Nanobody edits against an ATP-cone domain-containing protein

The target was an ATP-cone domain-containing protein: MEKTILALHPDPTKQGVQIEKSKYDVVRSAIIAMLKSNGSMSFTDLGNAVEDRLRKSFDGSILWYYTTVKLDLEARKEIRRVPKTSPQMIELAG

The starting nanobody, numbered sequentially along its chain, was: QVQLQESGGGLVQAGGSLRLSCTTSGFTLDNYLISWFRQAPGEEREFVGRIGDDPAWNRYADSVKGRFTISRDNAKNTFYLQMNSLKTEDTAVYYCAAFAFSENKRYWGQGTQVTVSS

Predicted complex (target, then binder):
């Protein structure tokens, strides 16, 4: 049986989305690895970096899963937006 | 209304160069990922390149690295694809695309034909 996880949304009025746990884990690991290696990154550049890292091994739309998992990590407070940045900068919360 | 319009396509000899433009309207650009794709007849649409906020994060398909360059002019809401050292296998309809992160949705232009003759 395919295991799933409920990917949360930071806005509590919005419903999360069920996605494959294997894909969640791969995308989460890529996001965290990029931020550890590079410090804060813009939202777009992080998406580019994750896509570049995963494009030869990932089954599915990397940008869709990136967006979904990035929102979940914000909701779980594993990553955060850096205040008052344009473009939007993302960093590890810990 | 979100729109993308490509221009600059045409017929060019192998080894030549061409610059495509993508003019955007109806967006705020803060949360968009802008990319170029292409589609040859009978084939699936293929990624060509993507522009980053920092040029260090620009990305290109292996088949075009070193030959194609993406750039932007934010004052004109325009993105460019500079194509150098063109090959017959570069013949395709080229599409500009914007992924709207806030909508989790990709928008496409109508495409511009590039034909590379031998």
């Amino acid at each position: 049986m395919e295991k799933t996880i409920l990917a949360l949304h930071p806005d509590p009025t919005k419903q999360g989305v069920q996605i494959e746990k294997s894909k969640y884990d791969v995308v989460r690991s890529a996001i965290i690895a990029m931020l550890k290696s590079n410090g804060s990154m813009s939202f777009t550049d992080l998406g580019n970096a994750v896509e570049d890292r995963l494009r030869k091994s990932f089954d599915g739309s990397i940008l869709w899963y990136y967006t979904t998992v990035k929102l979940d990590l914000e909701a779980r407070k594993e990553i955060r937006r850096v205040p008052k940045t344009s473009p939007q900068m993302i960093e590890l919360a810990g | 209304q979100v729109q993308l319009q490509e221009s600059g396509g045409g017929l060019v000899q192998a080894g030549g160069s061409l610059r495509l433009s993508c003019t955007t309207s109806g967006f705020t650009l803060d949360n968009y990922l802008i990319s170029w794709f292409r589609q040859a007849p009978g084939e699936e649409r293929e990624f060509v390149g993507r522009i980053g906020d920092d040029p260090a994060w620009n990305r290109y398909a292996d088949s075009v690295k070193g030959r194609f360059t993406i750039s932007r002019d934010n004052a004109k809401n325009t993105f460019y694809l500079q194509m150098n050292s063109l090959k017959t296998e570069d013949t395709a309809v080229y599409y500009c695309a914007a992924f709207a992160f806030s909508e989790n949705k990709r928008y496409w232009g109508q495409g511009t034909q590039v034909t590379v003759s031998s």

Nothing was measured in the lab, so every structure and every outcome described here is a computed prediction.

1. Once D54L was made, the binder was predicted to grip the target more loosely than the starting design did. Asp54, in the binder's CDR2, had made a backbone hydrogen bond to target Asp45. With leucine there, the nanobody docked differently and the new residue only grazed target Thr44. A greasy side chain may have been a poor match for this polar spot. The starting sequence remained the working design.

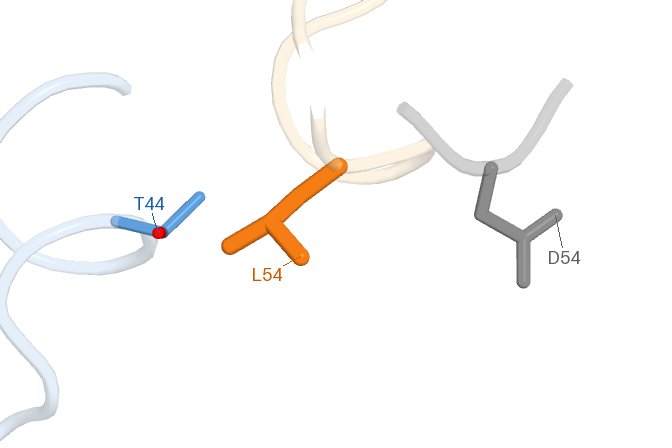
D54L near target Thr44, with the old binder laid onto the new pose, the old side chain in gray, the new one in orange and target residues in blue. Each close-up shows one of several predicted models, with close polar atoms joined by dashes; the text counts only contacts that most of the models share.

2. D53P yielded a binder expected to hold the target far less firmly than the working design. In CDR2, Asp53 had hydrogen-bonded to target Ser42, rested against Pro87 and made a backbone hydrogen bond to Asp45. The variant could not be placed reliably. Proline lacks both a polar side chain and a backbone NH, and it restricts loop shape, any of which could have mattered. The edit was dropped.

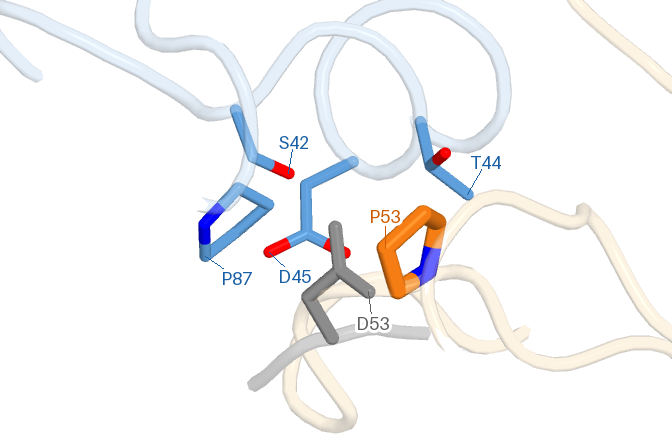
D53P laid onto the earlier pose, with target Ser42, Thr44, Asp45 and Pro87.

3. Swapping in Y32R+W57F left a much weaker predicted binder, and the pair was discarded. Tyr32 in CDR1 had only brushed target Thr44, whereas Trp57 in CDR2 had lain across target Asn38, Met41, Asp45 and Ala49. With no trustworthy complex to inspect, the effect of the new charge could not be separated from that of the smaller ring.

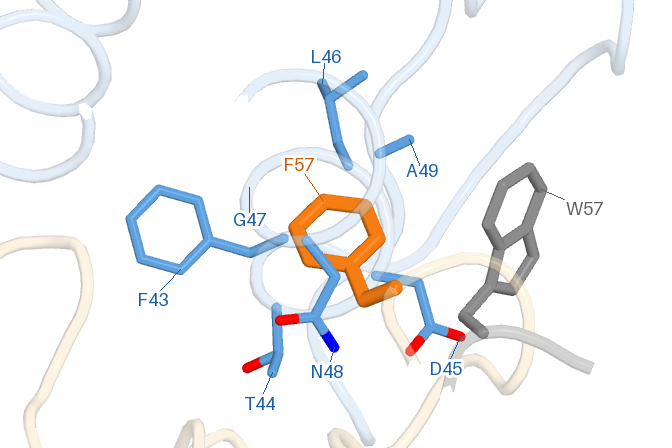
W57F laid onto the earlier pose, beside the target stretch from Phe43 to Ala49.

4. N104D was modeled next, and it appeared to leave binding about the same. Asn104 in CDR3 had leaned on target Trp64, and aspartate, which has nearly the same shape, did so too. That contact seemed indifferent to the added charge. Elsewhere, binder Leu33 lost touch with target Thr44, and binder Arg50 came near the like-charged target Arg55. The working design kept Asn104.

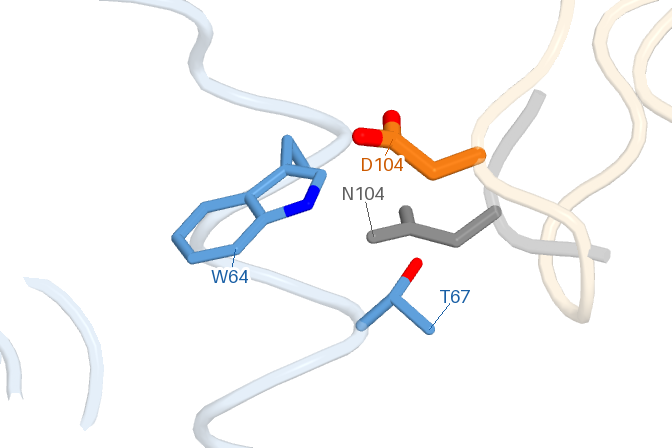
N104D with target Trp64 and Thr67.

5. When N31Y+D53E was introduced, the predicted complex was far weaker, and neither edit was kept. Binder Asn31 had made only glancing contact with target Phe43, and no dependable arrangement emerged for the variant. Glutamate preserved the charge of binder Asp53, but its extra methylene may have spoiled the hydrogen bond to target Ser42. The bulky tyrosine in CDR1 could equally have been responsible.

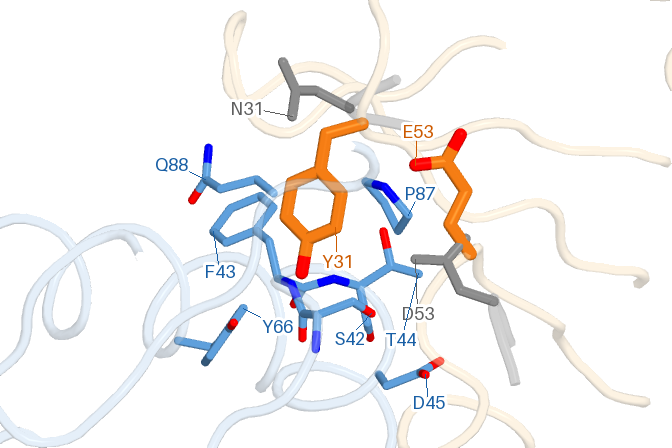
N31Y+D53E laid onto the earlier pose, with target residues including Ser42, Phe43, Asp45 and Pro87.

6. With W57P made, the computed grip was much looser than the working design's, so tryptophan stayed. Besides covering the target surface around Met41 and Ala49, binder Trp57 had made a backbone hydrogen bond to target Asn48. The variant found no convincing docking. Proline probably cost both the broad aromatic face and the local main-chain geometry.

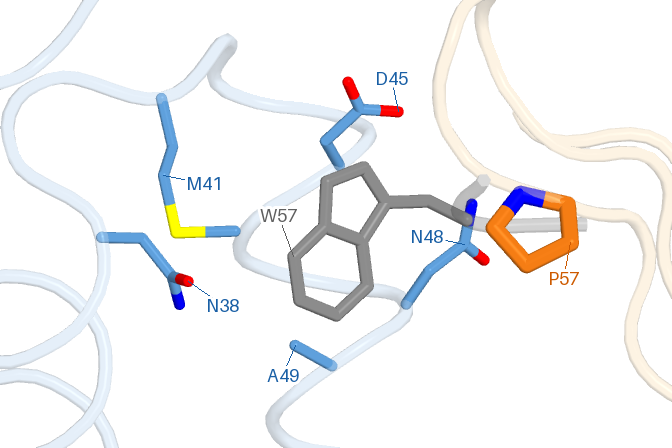
W57P with target Asn38, Met41, Asp45, Asn48 and Ala49.

7. N31Q+F101I gave a binder predicted to grip about as firmly as the working design. Gln31 in CDR1 made no lasting contact. In CDR3, Phe101 had touched target Phe43, Tyr66 and Thr67, while isoleucine reached only Phe43. Binder Arg59 also picked up target Asn48. The ring at binder position 101 thus looked dispensable, but the edits were not carried forward.

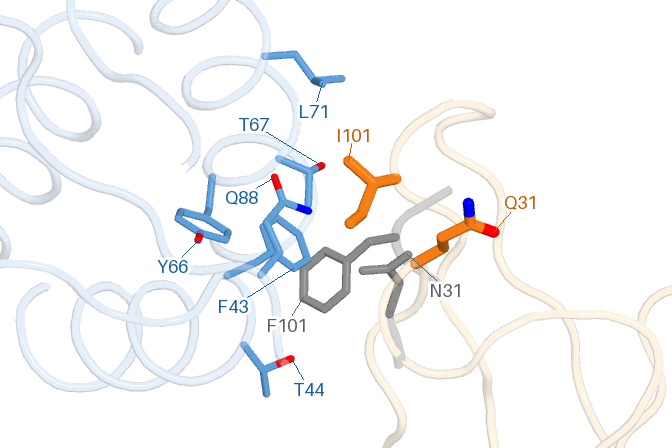
N31Q+F101I with target residues including Phe43, Tyr66 and Thr67.

8. Swapping in L33Y made the nanobody a stronger predicted binder, and this became the working design. Leu33 in CDR1 had sat against target Thr44 and Leu63. Tyrosine kept those contacts, added Phe43 and hydrogen-bonded to the target backbone at Phe43 and Thr44, so the larger ring probably filled this site more completely. Nearby, binder Arg50 reached target Leu63 and binder Trp57 reached target Met34, although Arg50 gave up its hydrogen bond to target Asn48 and binder Arg59 its salt bridge to target Asp52.

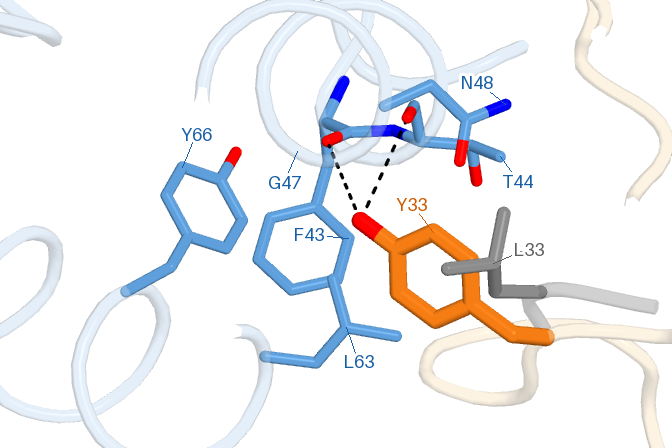
L33Y among target Phe43, Thr44, Gly47, Asn48, Leu63 and Tyr66.

9. The modeled pair Y33F+F101L appeared to enhance binding, and both edits entered the working design. Binder Phe33 lost the tyrosine's hydrogen bonds but met target Gly47 and Tyr66 as well as Phe43, Thr44 and Leu63. At binder position 101, leucine touched target Leu63 where phenylalanine had touched Phe43 and Thr67. Binder Arg59 regained contact with target Asp52. A snugly seated ring may have been worth more than the hydrogen bonds, though neither edit was tested alone.

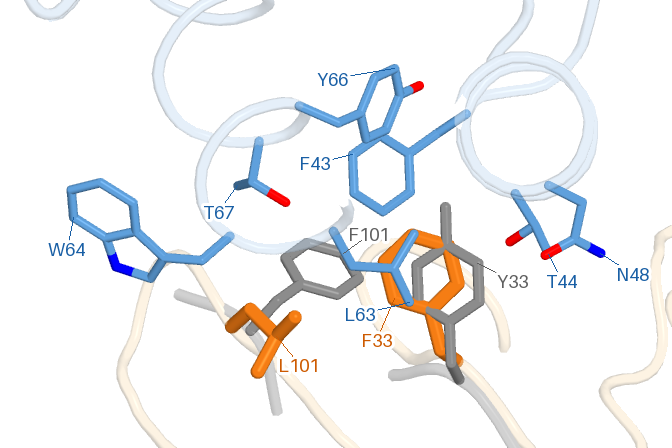
Y33F+F101L with target residues including Phe43, Thr44, Leu63, Tyr66 and Thr67.

10. When P55G was introduced, the computed complex was much weaker, and the edit was set aside. Neither proline nor glycine at this CDR2 position touched the target consistently, so direct contacts did not explain the result. However, binder Trp57 lost target Asn38, and framework Asp62 lost a salt bridge to target Arg55. Proline may have been bracing the loop in a shape that flexible glycine could not maintain.

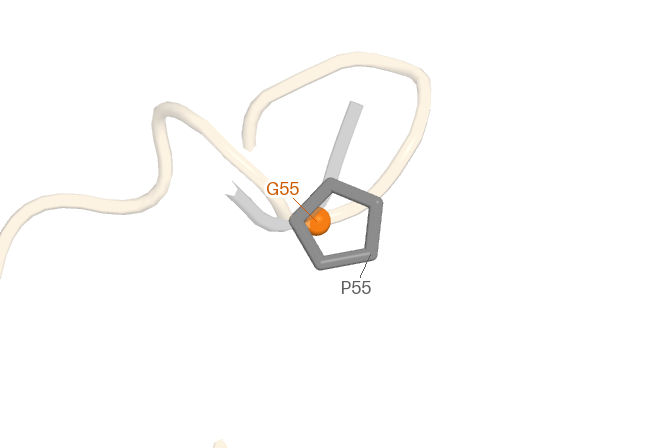
P55G in the binder, with no target residue close enough to be drawn.

11. Once F33Y+I51L was made, the binder was expected to grip far more loosely, and the working design stood. Binder Phe33 had been seated by target Phe43 and Leu63, while Ile51 in CDR2 had only skimmed target Thr44 and Asn48. The variant had no reliable placement. Tyrosine had been accommodated in step 8, which casts some suspicion on Leu51 reshaping CDR2, but the surrounding design had changed since then.

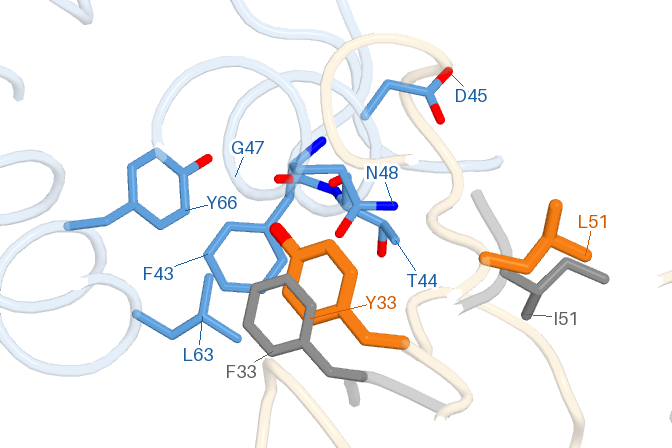
F33Y+I51L laid onto the earlier pose, with target residues including Phe43, Thr44, Asn48 and Leu63.

12. W57D+R59A produced a binder with a far less firm predicted hold, and it was rejected. Arg59 in CDR2 had formed salt bridges with target Glu51 and Asp52, which alanine cannot do. Aspartate replaced the binder's broad Trp57 ring with a negative charge where target Asp45 had been a neighbor. No credible complex was obtained, and either edit could plausibly have hurt against this acidic helix.

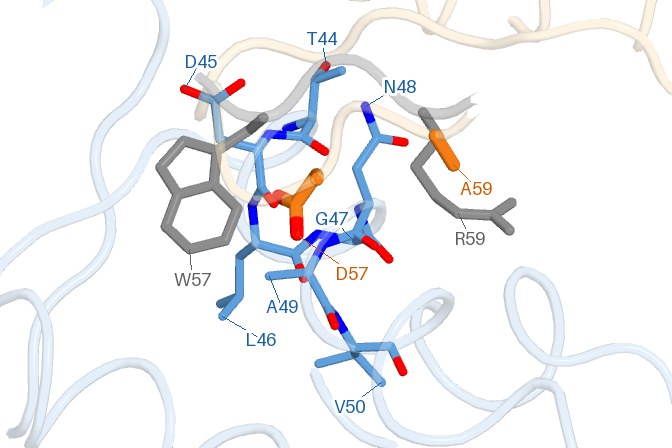
W57D+R59A laid onto the earlier pose, beside the target stretch from Thr44 to Val50.

13. Swapping in F33N left a weaker binder in the prediction, so phenylalanine was retained. Binder Asn33 hydrogen-bonded to target Asn48 but gave up the ring's contacts with Phe43, Thr44, Gly47, Leu63 and Tyr66. Binder Trp57 also lost its backbone bond to target Asn48. New contacts from binder Asp30 and Arg50 evidently did not compensate. As a lone edit, this argued that the site preferred nonpolar bulk to a small polar group.

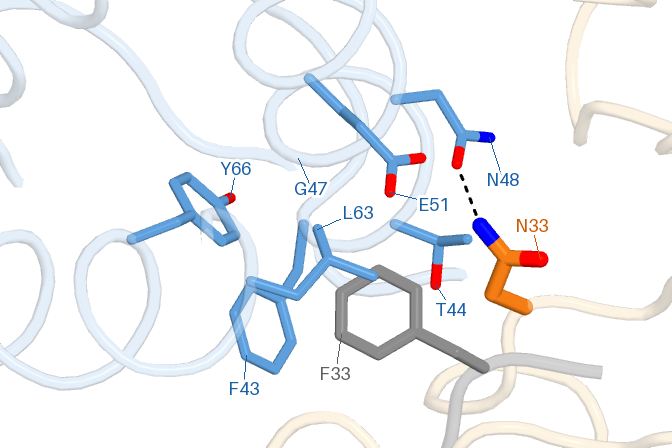
F33N with target residues including Phe43, Asn48, Leu63 and Tyr66.

14. In the model, N31M+D53N appeared to impair binding severely, and the pair was not adopted. Binder Asp53 had sat close to the like-charged target Asp45, so a neutral amide might have brought relief, yet the variant could not be docked with any certainty. The carboxylate may have been the better partner for target Ser42. Still, methionine in place of binder Asn31, at the fringe of target Phe43, could have contributed.

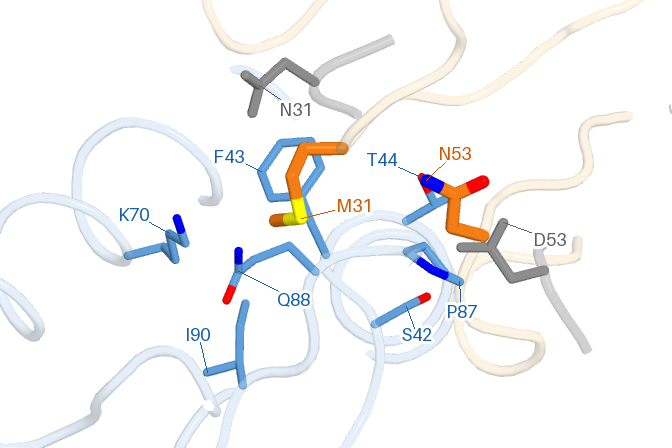
N31M+D53N laid onto the earlier pose, with target residues including Ser42, Phe43 and Pro87.

15. With G52E+D54L introduced, the predicted complex was far weaker, and both edits were dropped. Gly52 in CDR2 had lain just within reach of target Thr44, Asp45 and Asn48, and binder Asp54 had made its backbone bond to Asp45. The variant's position was left unresolved. D54L had already been unfavorable alone, and glutamate may have added crowding and charge repulsion.

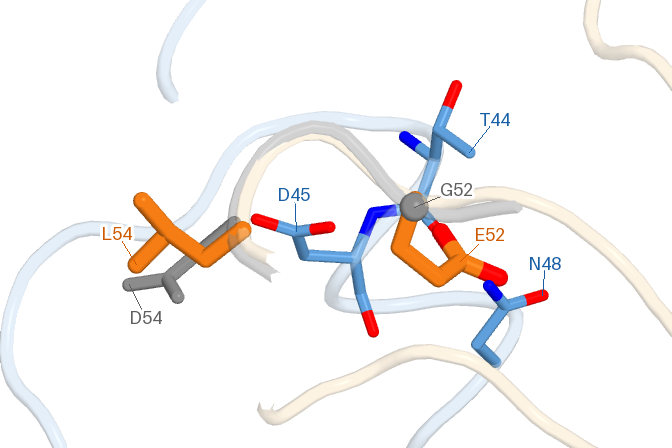
G52E+D54L laid onto the earlier pose, with target Thr44, Asp45 and Asn48.

16. I51Q+W57L yielded a binder computed to grip much less firmly, leaving the working design unchanged. Binder Gln51 brushed target Thr44 and Asn48 as isoleucine had. Leu57, however, kept only target Asp45, losing Met34, Asn38, Met41, Ala49 and the backbone bond to Asn48. The salt bridge from binder Asp62 to target Arg55 went too. The contacts pointed to leucine being an inadequate substitute for the ring, although glutamine may also have unsettled the loop.

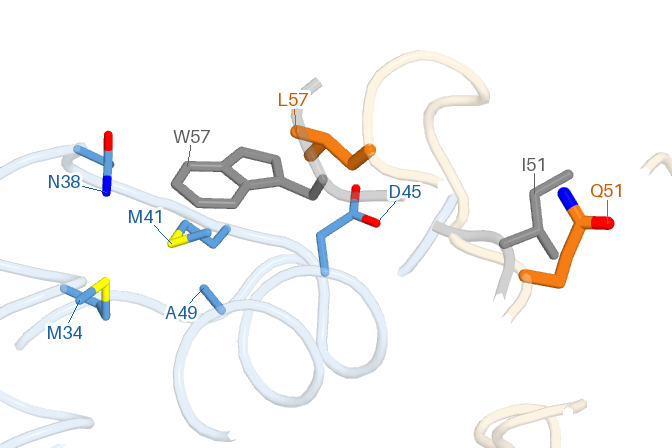
I51Q+W57L with target Met34, Asn38, Met41, Asp45 and Ala49.

17. Swapping in W57F+S102M gave a stronger predicted binder, which became the working design. Binder Phe57 let go of target Met34 and Asn38 but retained Met41, Asp45, Ala49 and the backbone bond to Asn48. In CDR3, Ser102 had scarcely reached target Thr67 and Leu71, whereas methionine settled against both, along with Phe43 and Lys70. Binder Ile51 gained a backbone bond to target Asn48, and binder Leu101 reached target Thr67. The methionine's nonpolar contacts offer a likely explanation, though its share was not isolated. Phe57 was clearly tolerated here, suggesting that the loss in step 3 involved Y32R or the earlier background.

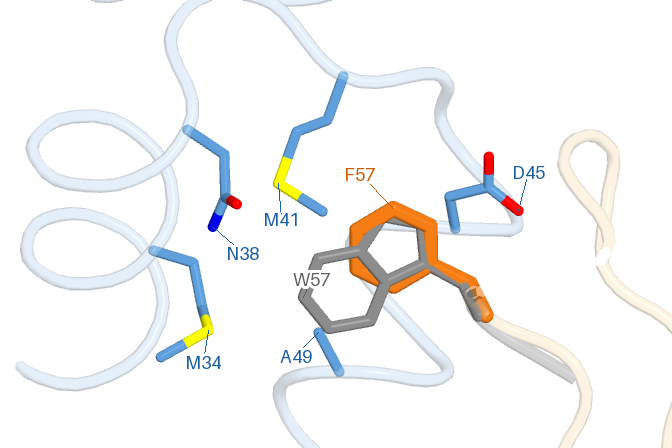
W57F with target Met34, Asn38, Met41, Asp45 and Ala49.

18. D54R+L101T was then modeled and appeared to leave binding essentially unaffected. Binder Arg54 kept the backbone bond to target Asp45 despite the reversed charge. Binder Thr101 preserved the contacts with target Leu63 and Thr67 and added a hydrogen bond to the latter, while binder Phe99 and Asn104 picked up target Leu63 and Trp64, respectively. The extra contacts brought no clear predicted gain, and the edits were not retained.

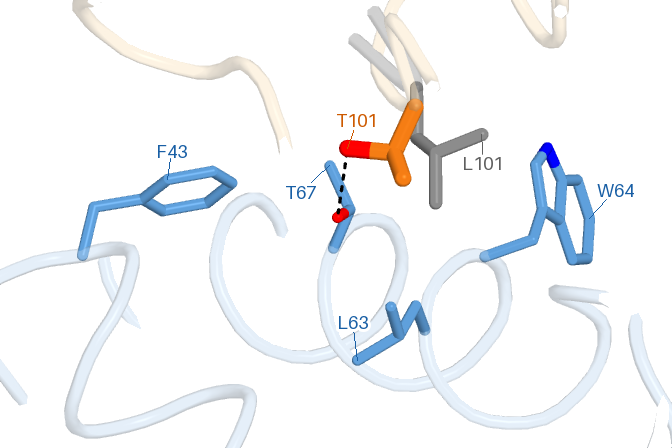
L101T with target Phe43, Leu63, Trp64 and Thr67.

19. When F57T+R59P was introduced, the modeled complex was much weaker, and the pair was discarded. Binder Thr57 made only faint contact with target Asp45. Binder Pro59 still touched target Asn48 but lacked the arginine's salt bridges to Glu51 and Asp52, and binder Asp62 parted from target Arg55. Aromatic cover and charge pairing disappeared together, so either or both could account for the drop.

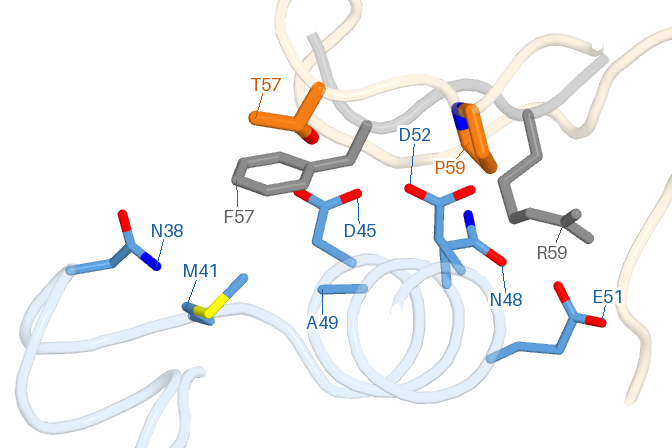
F57T+R59P with target residues including Met41, Asp45, Asn48, Glu51 and Asp52.

The best design overall came from step 17. It carried L33F+W57F+F101L+S102M, had a confidently modeled interface and was predicted to bind far better than the start.

Its sequence was: QVQLQESGGGLVQAGGSLRLSCTTSGFTLDNYFISWFRQAPGEEREFVGRIGDDPAFNRYADSVKGRFTISRDNAKNTFYLQMNSLKTEDTAVYYCAAFALMENKRYWGQGTQVTVSS

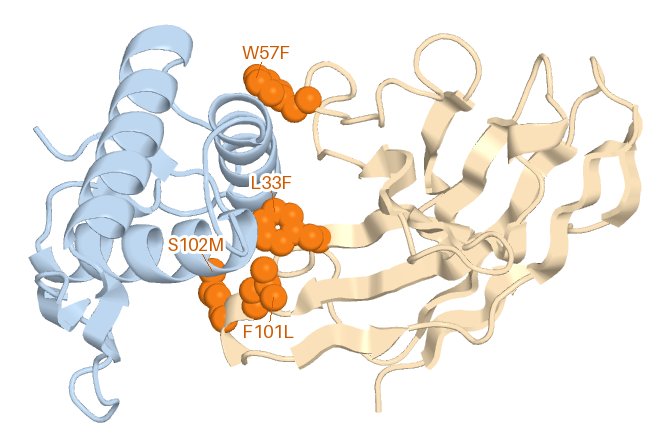
The whole final complex, with the target in pale blue, the binder in pale orange and the side chains that differ from the start as orange spheres.

Taken together, the predictions favored a binder that covered the target's nonpolar surface around Phe43 and Leu63. Binder position 33 did best with an aromatic ring: tyrosine beat leucine, phenylalanine beat asparagine, and the best design carried phenylalanine. Methionine at binder position 102 extended that cover toward target Lys70 and Leu71, though it was seen only with a second edit. Position 101 seemed more permissive, with phenylalanine, isoleucine, leucine and threonine each accommodated in some setting.

Along the target helix bearing Asp45, Asn48, Glu51 and Asp52, the predictions favored a CDR2 that kept its backbone hydrogen bonds, with tryptophan or phenylalanine at 57 and Asp53 facing target Ser42. In the best design, binder Arg50 and Arg59 paired with the helix's acids, and framework Asp62 with target Arg55. Binder position 54 accommodated aspartate or arginine but fared poorly with leucine.

The predictions argued against proline at binder positions 53 or 57, a small polar residue at 33, a nonaromatic one at 57, and glycine in place of Pro55. Every variant that altered binder Ile51, Gly52, Asp53 or Arg59 also fared much worse, although mostly in paired edits. The favored approach was to preserve the shape and charge pairing of CDR2 while improving the nonpolar fit of CDR1 and CDR3.